Replacements in a minibinder against a Paraburkholderia flavin reductase

The target was a flavin reductase from Paraburkholderia, possibly a single domain of it: MTRSQERKMDCTGVIQYPPVNESTFRNAMSKLVGSVHIVTSTGLSGDVGMTATAVCPISLVPPTLLVCLNQRSRTHDVAIASGVLSVNVLSDDQKILAEQFGIVSGGDMSARFASACWSRRSTGAPLLDNCAVALDCRVDSAHQVGTHSVLFCTVVDVTTYEKDGVLLYGARRYARYGLTR

The starting design was a helical minibinder of 75 residues: MYRYDQFKNEKAFNKFLDLLAKKAGSPEVDKAVEIFRSTDDPDIKEFSLDQVDRLAVKSAGLGVKDFKELLKEAN

Co-folded model of the target and the binder:
Amino acid sequence: MTRSQERKMDCTGVIQYPPVNESTFRNAMSKLVGSVHIVTSTGLSGDVGMTATAVCPISLVPPTLLVCLNQRSRTHDVAIASGVLSVNVLSDDQKILAEQFGIVSGGDMSARFASACWSRRSTGAPLLDNCAVALDCRVDSAHQVGTHSVLFCTVVDVTTYEKDGVLLYGARRYARYGLTR
Amino acid sequence: MYRYDQFKNEKAFNKFLDLLAKKAGSPEVDKAVEIFRSTDDPDIKEFSLDQVDRLAVKSAGLGVKDFKELLKEAN
């Protein structure tokens, strides 16, 4: 009898499916290649933003997406409090901006925003000029799952820019993906 | 400007802060609101307002529905 077989049953005889450890899961998830986004919001004291990869379209009708945000981030708290956020899909030439908004010690949020040009449309959340696409969203609900919250959002405005490619992240590195080539 | 577009006027904003502090029931939120109202220093005002949002979420556990209800009541 192996240790894995012994751990499948609890004291009531019910089969258990224990989760993998954090290191195993983190390494597996590094194989998920995806587009890079900057998620922004605006709160009582101003604008916030962070780089995020965990964005997923849900429905066309209504136009819905989800965003997963770390509960420790300022952007997480502000998005929940304000009920608005933007999702800005980065073009392939915006790696430096992605890195600037990805810095864990985000004490100088105004410096991050000063490195690019931003617009506002329906919600007031900052929308990135000259990205691949900027999505203006209202937050419908948020659900805590471990270290993150899943925010379900309705897209209320869209700005699309003519860009040749998008920025990707996977295998712990950035890459470029051509949209027209 | 931060999310003033969500408030009908300054009276609604101040009512929102009162309702939020009451709903949170948190000494940390109460103190952040008190600091915001007691200072003319714009940097301290900005910091204390950031603390109001974050502490209402972190310390008092308020969610999206709570903030939407408070905003609706304040307006």

The site centred on a target helix running from Arg74 to Ser82, flanked by the Gly43–Leu44–Ser45 loop and a strand bearing Val139. The binder lay across it mainly with its fourth and fifth helices, while its first helix reached the loop and Ser82. All structures and binding effects described here were computed, and none is an experimental result. Each step made one or more replacements in the binder and was compared with the best design so far.

1. Leu71Arg was predicted to improve binding and was kept. The leucine, in the binder's fifth helix, had no steady contact, whereas arginine hydrogen-bonded to the backbone of target Ala81 and Ser82. A helix end exposes carbonyl oxygens, which probably suited a long, positive donor. The gain came despite binder Arg3 and Phe7 losing their packing against the Leu44 loop.

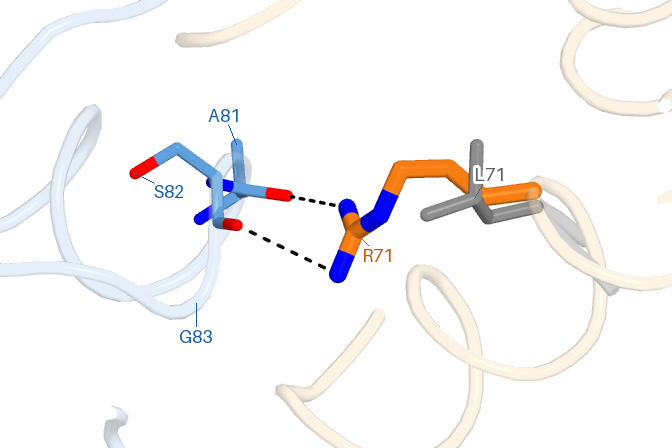
Leu71Arg beside target Ala81, Ser82 and Gly83, with the old side chain gray, the new one orange and target residues blue. Here and below, any dashes link polar atoms that lie close in one sampled model; the description keeps to bonds found in a majority of the models.

2. With Arg54Tyr, predicted binding was reduced, so arginine stayed. From the fourth helix it had formed a salt bridge with target Asp77 and a hydrogen bond to the Arg72 backbone; tyrosine only grazed Asp77. These interactions were apparently worth more than any relief from removing a positive charge near target Arg74.

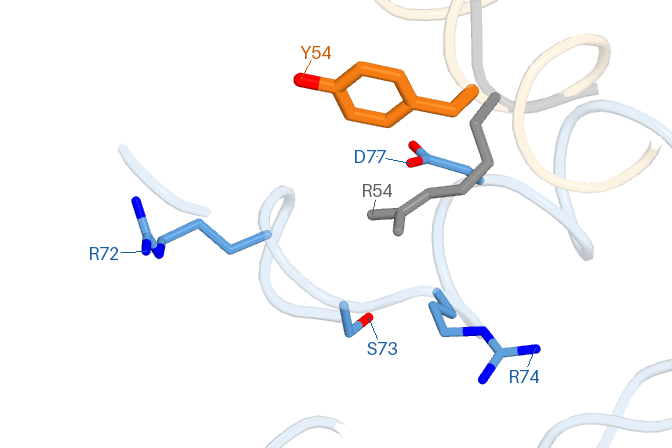
Arg54Tyr with target Arg72, Ser73, Arg74 and Asp77.

3. Asp53Glu was predicted to bind better and was carried forward. Glutamate, also in the fourth helix, preserved the hydrogen bond to the target's Leu44 backbone and the packing against Leu44 and Ala81, and it reached Gly43 as well. The extra methylene probably filled the space between the target's loop and helix more fully.

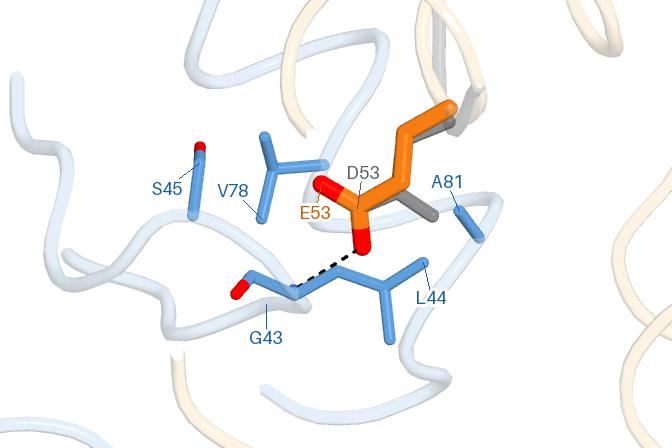
Asp53Glu among target Gly43, Leu44, Ser45, Val78 and Ala81.

4. Asp5Tyr + Phe36Tyr + Phe47Arg improved predicted binding, and all three were retained. In the first helix, Asp5 had made no steady contact, but Tyr5 lay against target Arg120, Ser122, Thr123 and Gly124. Binder Tyr2 also settled onto Thr42, Gly43 and Leu44, while binder Arg3 gave up its backbone bond to Leu44, its salt bridge to target Asp47 and its unfavorable proximity to Arg120. Positions 36 and 47 of the binder had no steady contact before or after. Tyr5 was thus the likeliest contributor, although it was not tested alone.

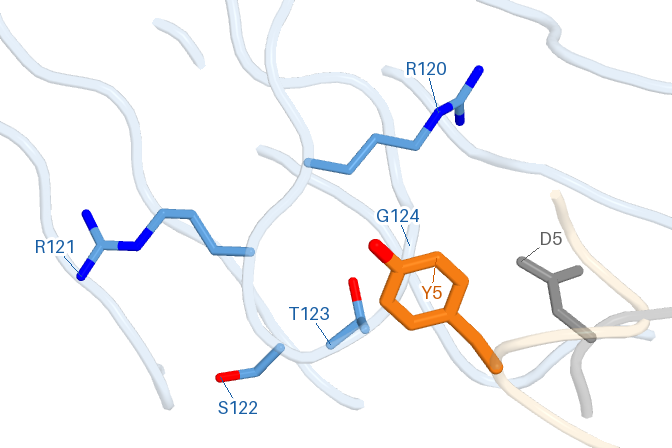
Asp5Tyr against the target loop from Arg120 to Gly124.

5. Ser48Ala left predicted binding essentially unchanged and was not adopted. Neither side chain at this fourth-helix position engaged the target steadily. Binder Val64 gained contact with target Ser141 and Leu49 lost contact with Ser45, with no evident net effect.

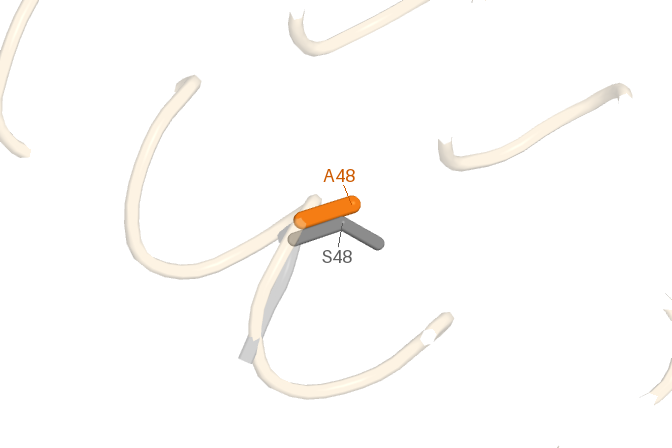
Ser48Ala, with no target residue near enough to be drawn.

6. Glu46Lys was predicted to be tolerated, with no advantage, so glutamate remained. Both residues packed against target Ser45 from the fourth helix, and neither formed a salt bridge. That may explain why reversing the charge mattered so little.

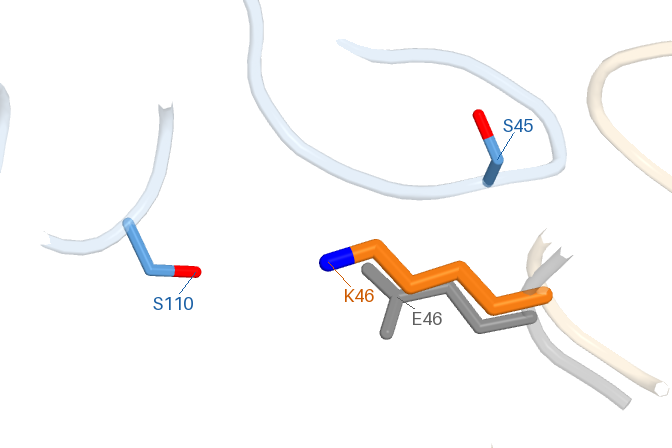
Glu46Lys with target Ser45 and Ser110.

7. Tyr5Asp + Lys58Arg + Val64Ile was predicted to impair binding and was set aside. Arg58 kept the lysine's salt bridge to target Asp77, moving its backbone hydrogen bond from Gln71 to Arg72, and Ile64 extended the valine's packing to Ser141 and Ala142. Asp5, however, only brushed Gly124, and binder Tyr2 left the Leu44 loop. Loss of the first helix's aromatic contacts was a plausible cause, but the replacements could not be judged separately.

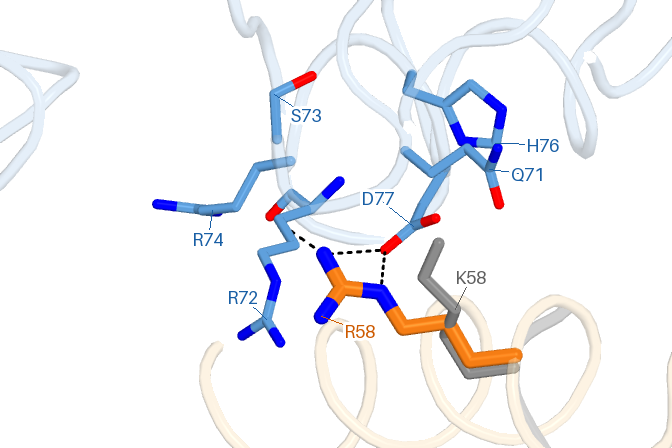
Lys58Arg with target Gln71, Arg72, Ser73, Arg74, His76 and Asp77.

8. For Phe67Glu, predicted binding was greatly reduced, and the variant was dropped. The phenylalanine had covered target Ile80 and Ala81 from the fifth helix. The variant could not be placed reliably on the target, so its contacts were unknown. A carboxylate would be costly to bury on such a nonpolar patch, and losing the ring may also have disturbed the binder's own packing.

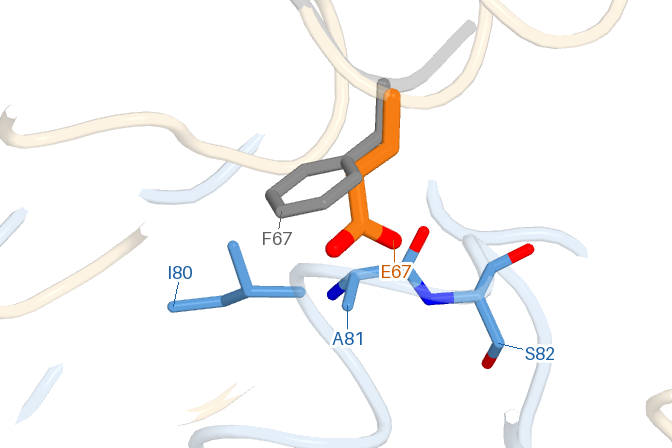
Phe67Glu laid onto the earlier design's pose, beside target Ile80, Ala81 and Ser82.

9. Phe13Ile + Lys58His + Arg71Tyr was predicted to bind far worse and was discarded. Ile13, in the second helix, scarcely reached target Leu44, on which the phenylalanine had rested. His58 still bonded to the Gln71 backbone but offered Asp77 a hydrogen bond in place of a salt bridge. Tyr71 kept the backbone bond to Ala81 and lost the one to Ser82, and binder Tyr2 again came off the loop. Several parts of the interface seemed to weaken together, despite a few new contacts elsewhere.

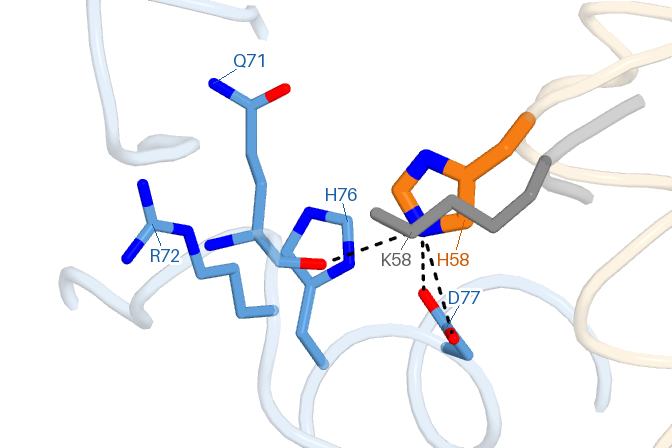
Lys58His with target Gln71, Arg72, His76 and Asp77.

10. Leu49Val was predicted to be damaging, and leucine was retained. Valine still touched target Leu44 and Ser45, so the local contacts did not explain the result. The shorter, branched side chain is less suited to a helix and may have shifted the packing nearby, since binder Tyr2 lost its hold on Thr42, Gly43 and Leu44.

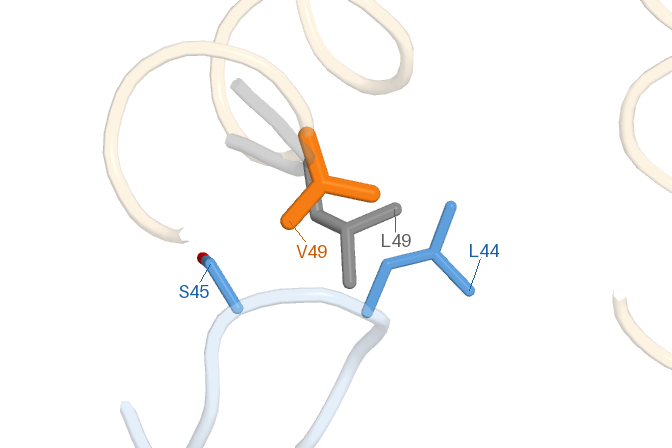
Leu49Val against target Leu44 and Ser45.

11. Predicted binding was reduced by Glu53Gly, which was not kept. In the best design so far, the glutamate contacted target Gly43, Leu44, Val78 and Ala81 and bonded to the Leu44 backbone. Glycine made only marginal contact with Leu44. Glutamate had now outperformed both aspartate and glycine, suggesting that this position rewarded reach together with a hydrogen-bond acceptor.

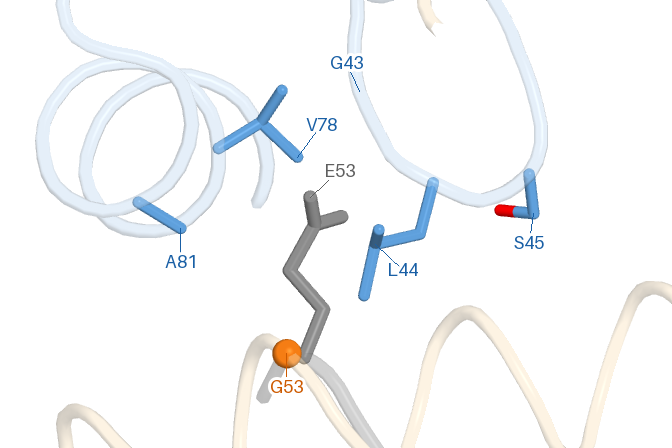
Glu53Gly among target Gly43, Leu44, Ser45, Val78 and Ala81.

12. Arg71Tyr, this time alone, was predicted to bind worse, so arginine stayed. Tyrosine bonded to the target's Ala81 backbone but merely packed against Ser82, and binder Tyr2 lost its loop contacts. A neutral hydroxyl appeared to serve this helix end less well than a guanidinium group. The decline was smaller than in step 9, implying that Phe13Ile, Lys58His or both had added to the damage there.

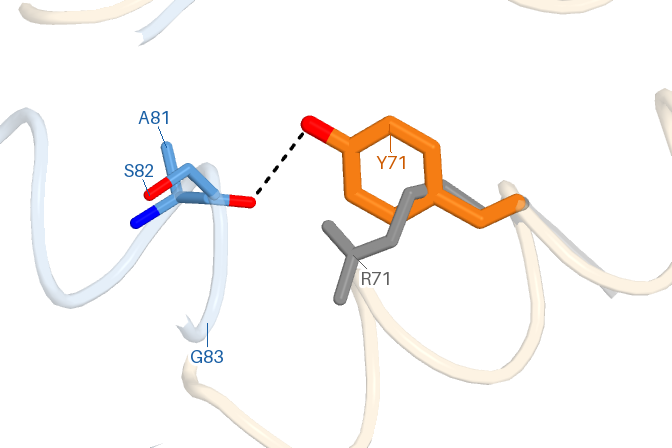
Arg71Tyr beside target Ala81, Ser82 and Gly83.

13. Met1Phe + Tyr5Phe + Leu17Asp was predicted to impair binding severely and was rejected. No dependable model of the complex emerged. Met1 had made no steady contact, Tyr5 had covered the target's Arg120–Gly124 loop, and Leu17, in the second helix, had only skimmed Leu44. Aspartate at 17 might have disrupted the binder's hydrophobic packing, but the other two replacements could not be ruled out.

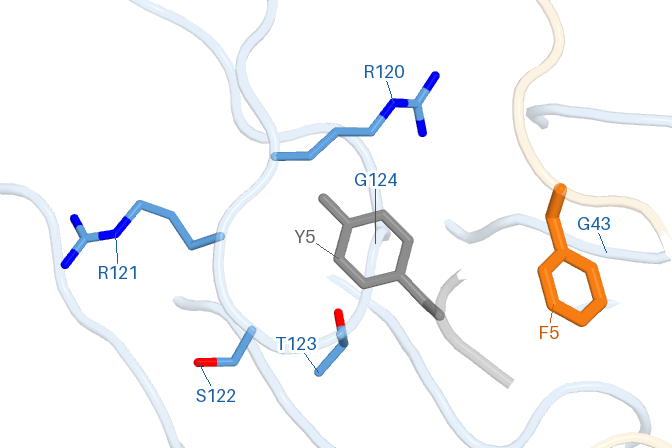
Tyr5Phe laid onto the earlier design's pose, with target Gly43 and Arg120 to Gly124.

14. With Gly63Ser, predicted binding was about the same, and glycine was kept. This position, in the loop before the binder's fifth helix, made only glancing contact with target Ile80 in either form. There seemed to be room for a small side chain but little for it to do.

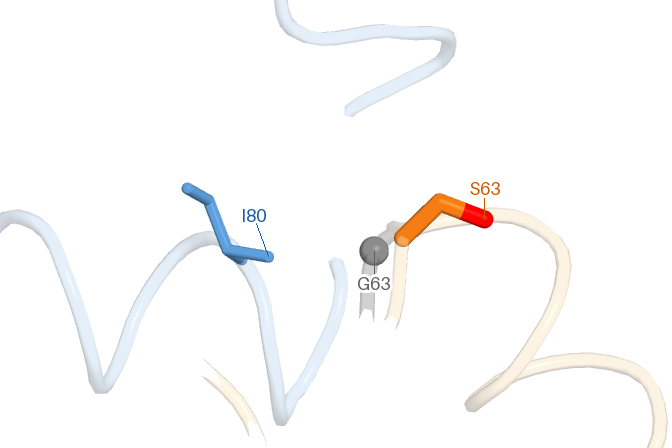
Gly63Ser near target Ile80.

15. Phe16Trp reduced predicted binding and was not carried forward. Both rings packed on target Leu44 from the second helix, but with tryptophan, binder Leu49 lost Ser45 and Glu53 lost Gly43. The larger ring may have crowded the residues around Leu44. That reading is tentative, as the Leu49 contact had also disappeared in neutral steps.

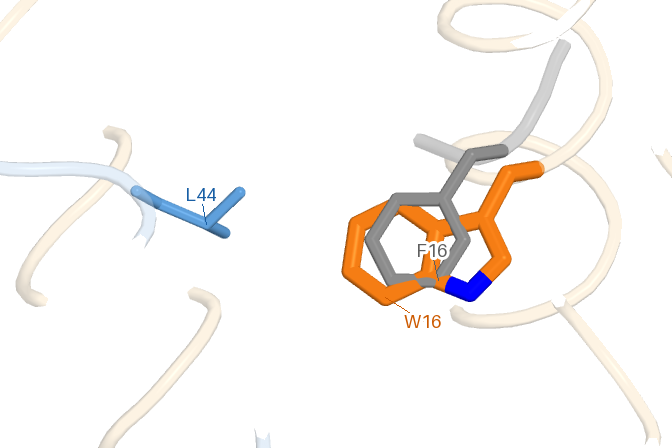
Phe16Trp against target Leu44.

16. Tyr5Asp + Gln6Arg + Arg71Leu was predicted to be damaging and was left behind. Arg6 preserved the glutamine's hydrogen bond to the target's Ser82 backbone and added packing there. Neither Asp5 nor Leu71 made steady contact, and binder Tyr2 withdrew from Gly43 and Leu44. These two reversions undid contacts gained in steps 4 and 1, which probably accounted for the decline and left the effect of Arg6 unresolved.

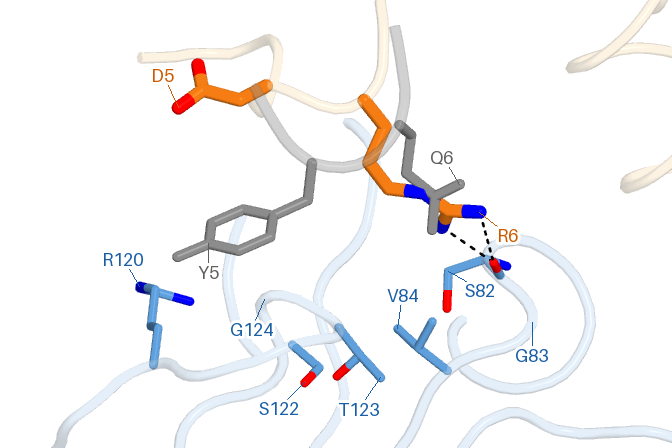
Tyr5Asp + Gln6Arg with target Ser82, Gly83, Val84, Arg120, Ser122, Thr123 and Gly124.

The best design overall was that of step 4, carrying Asp5Tyr + Phe36Tyr + Phe47Arg + Asp53Glu + Leu71Arg. It was predicted to bind far better than the starting design, and its interface was modelled with confidence.

Its sequence was: MYRYYQFKNEKAFNKFLDLLAKKAGSPEVDKAVEIYRSTDDPDIKERSLDQVERLAVKSAGLGVKDFKELRKEAN

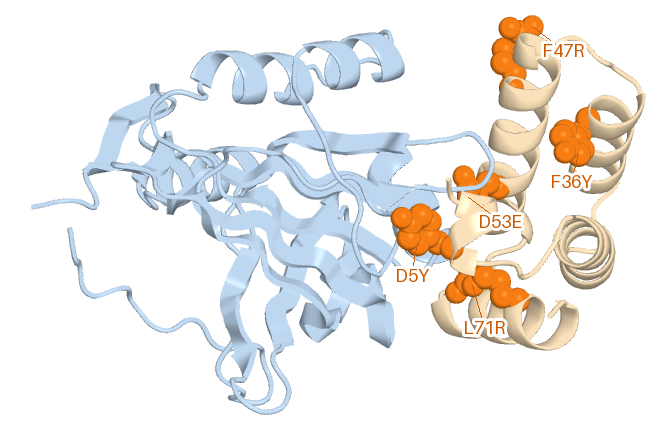
The whole final complex, with the target pale blue, the binder pale orange and side chains that differ from the start as orange spheres.

The predictions favored a binder that surrounded target Leu44 with well-fitted nonpolar side chains, here Tyr2, Phe13, Phe16, Leu49 and Val52, and covered target Ile80 and Ala81 with Val57, Val64 and especially Phe67. Among the polar positions, they favored glutamate at 53 to reach the Leu44 backbone and arginine at 71 to bond to the helix end at Ala81 and Ser82, alongside Gln6. Binder Arg54 and Lys58 supplied positive charge opposite target Asp77, and binder Asp50 paired with target Arg74. Tyrosine at 5, against the Arg120–Gly124 loop, also appeared helpful, although it was only ever changed in combination. Binder positions 46, 48 and 63 accepted the replacements tried. The changes to avoid, on these predictions, were an acid at 67, loss of the charged side chain at 53, 54 or 71, a smaller residue at 49 and a larger ring at 16. Variants in which Tyr2 left the Leu44 loop were also consistently predicted to bind worse.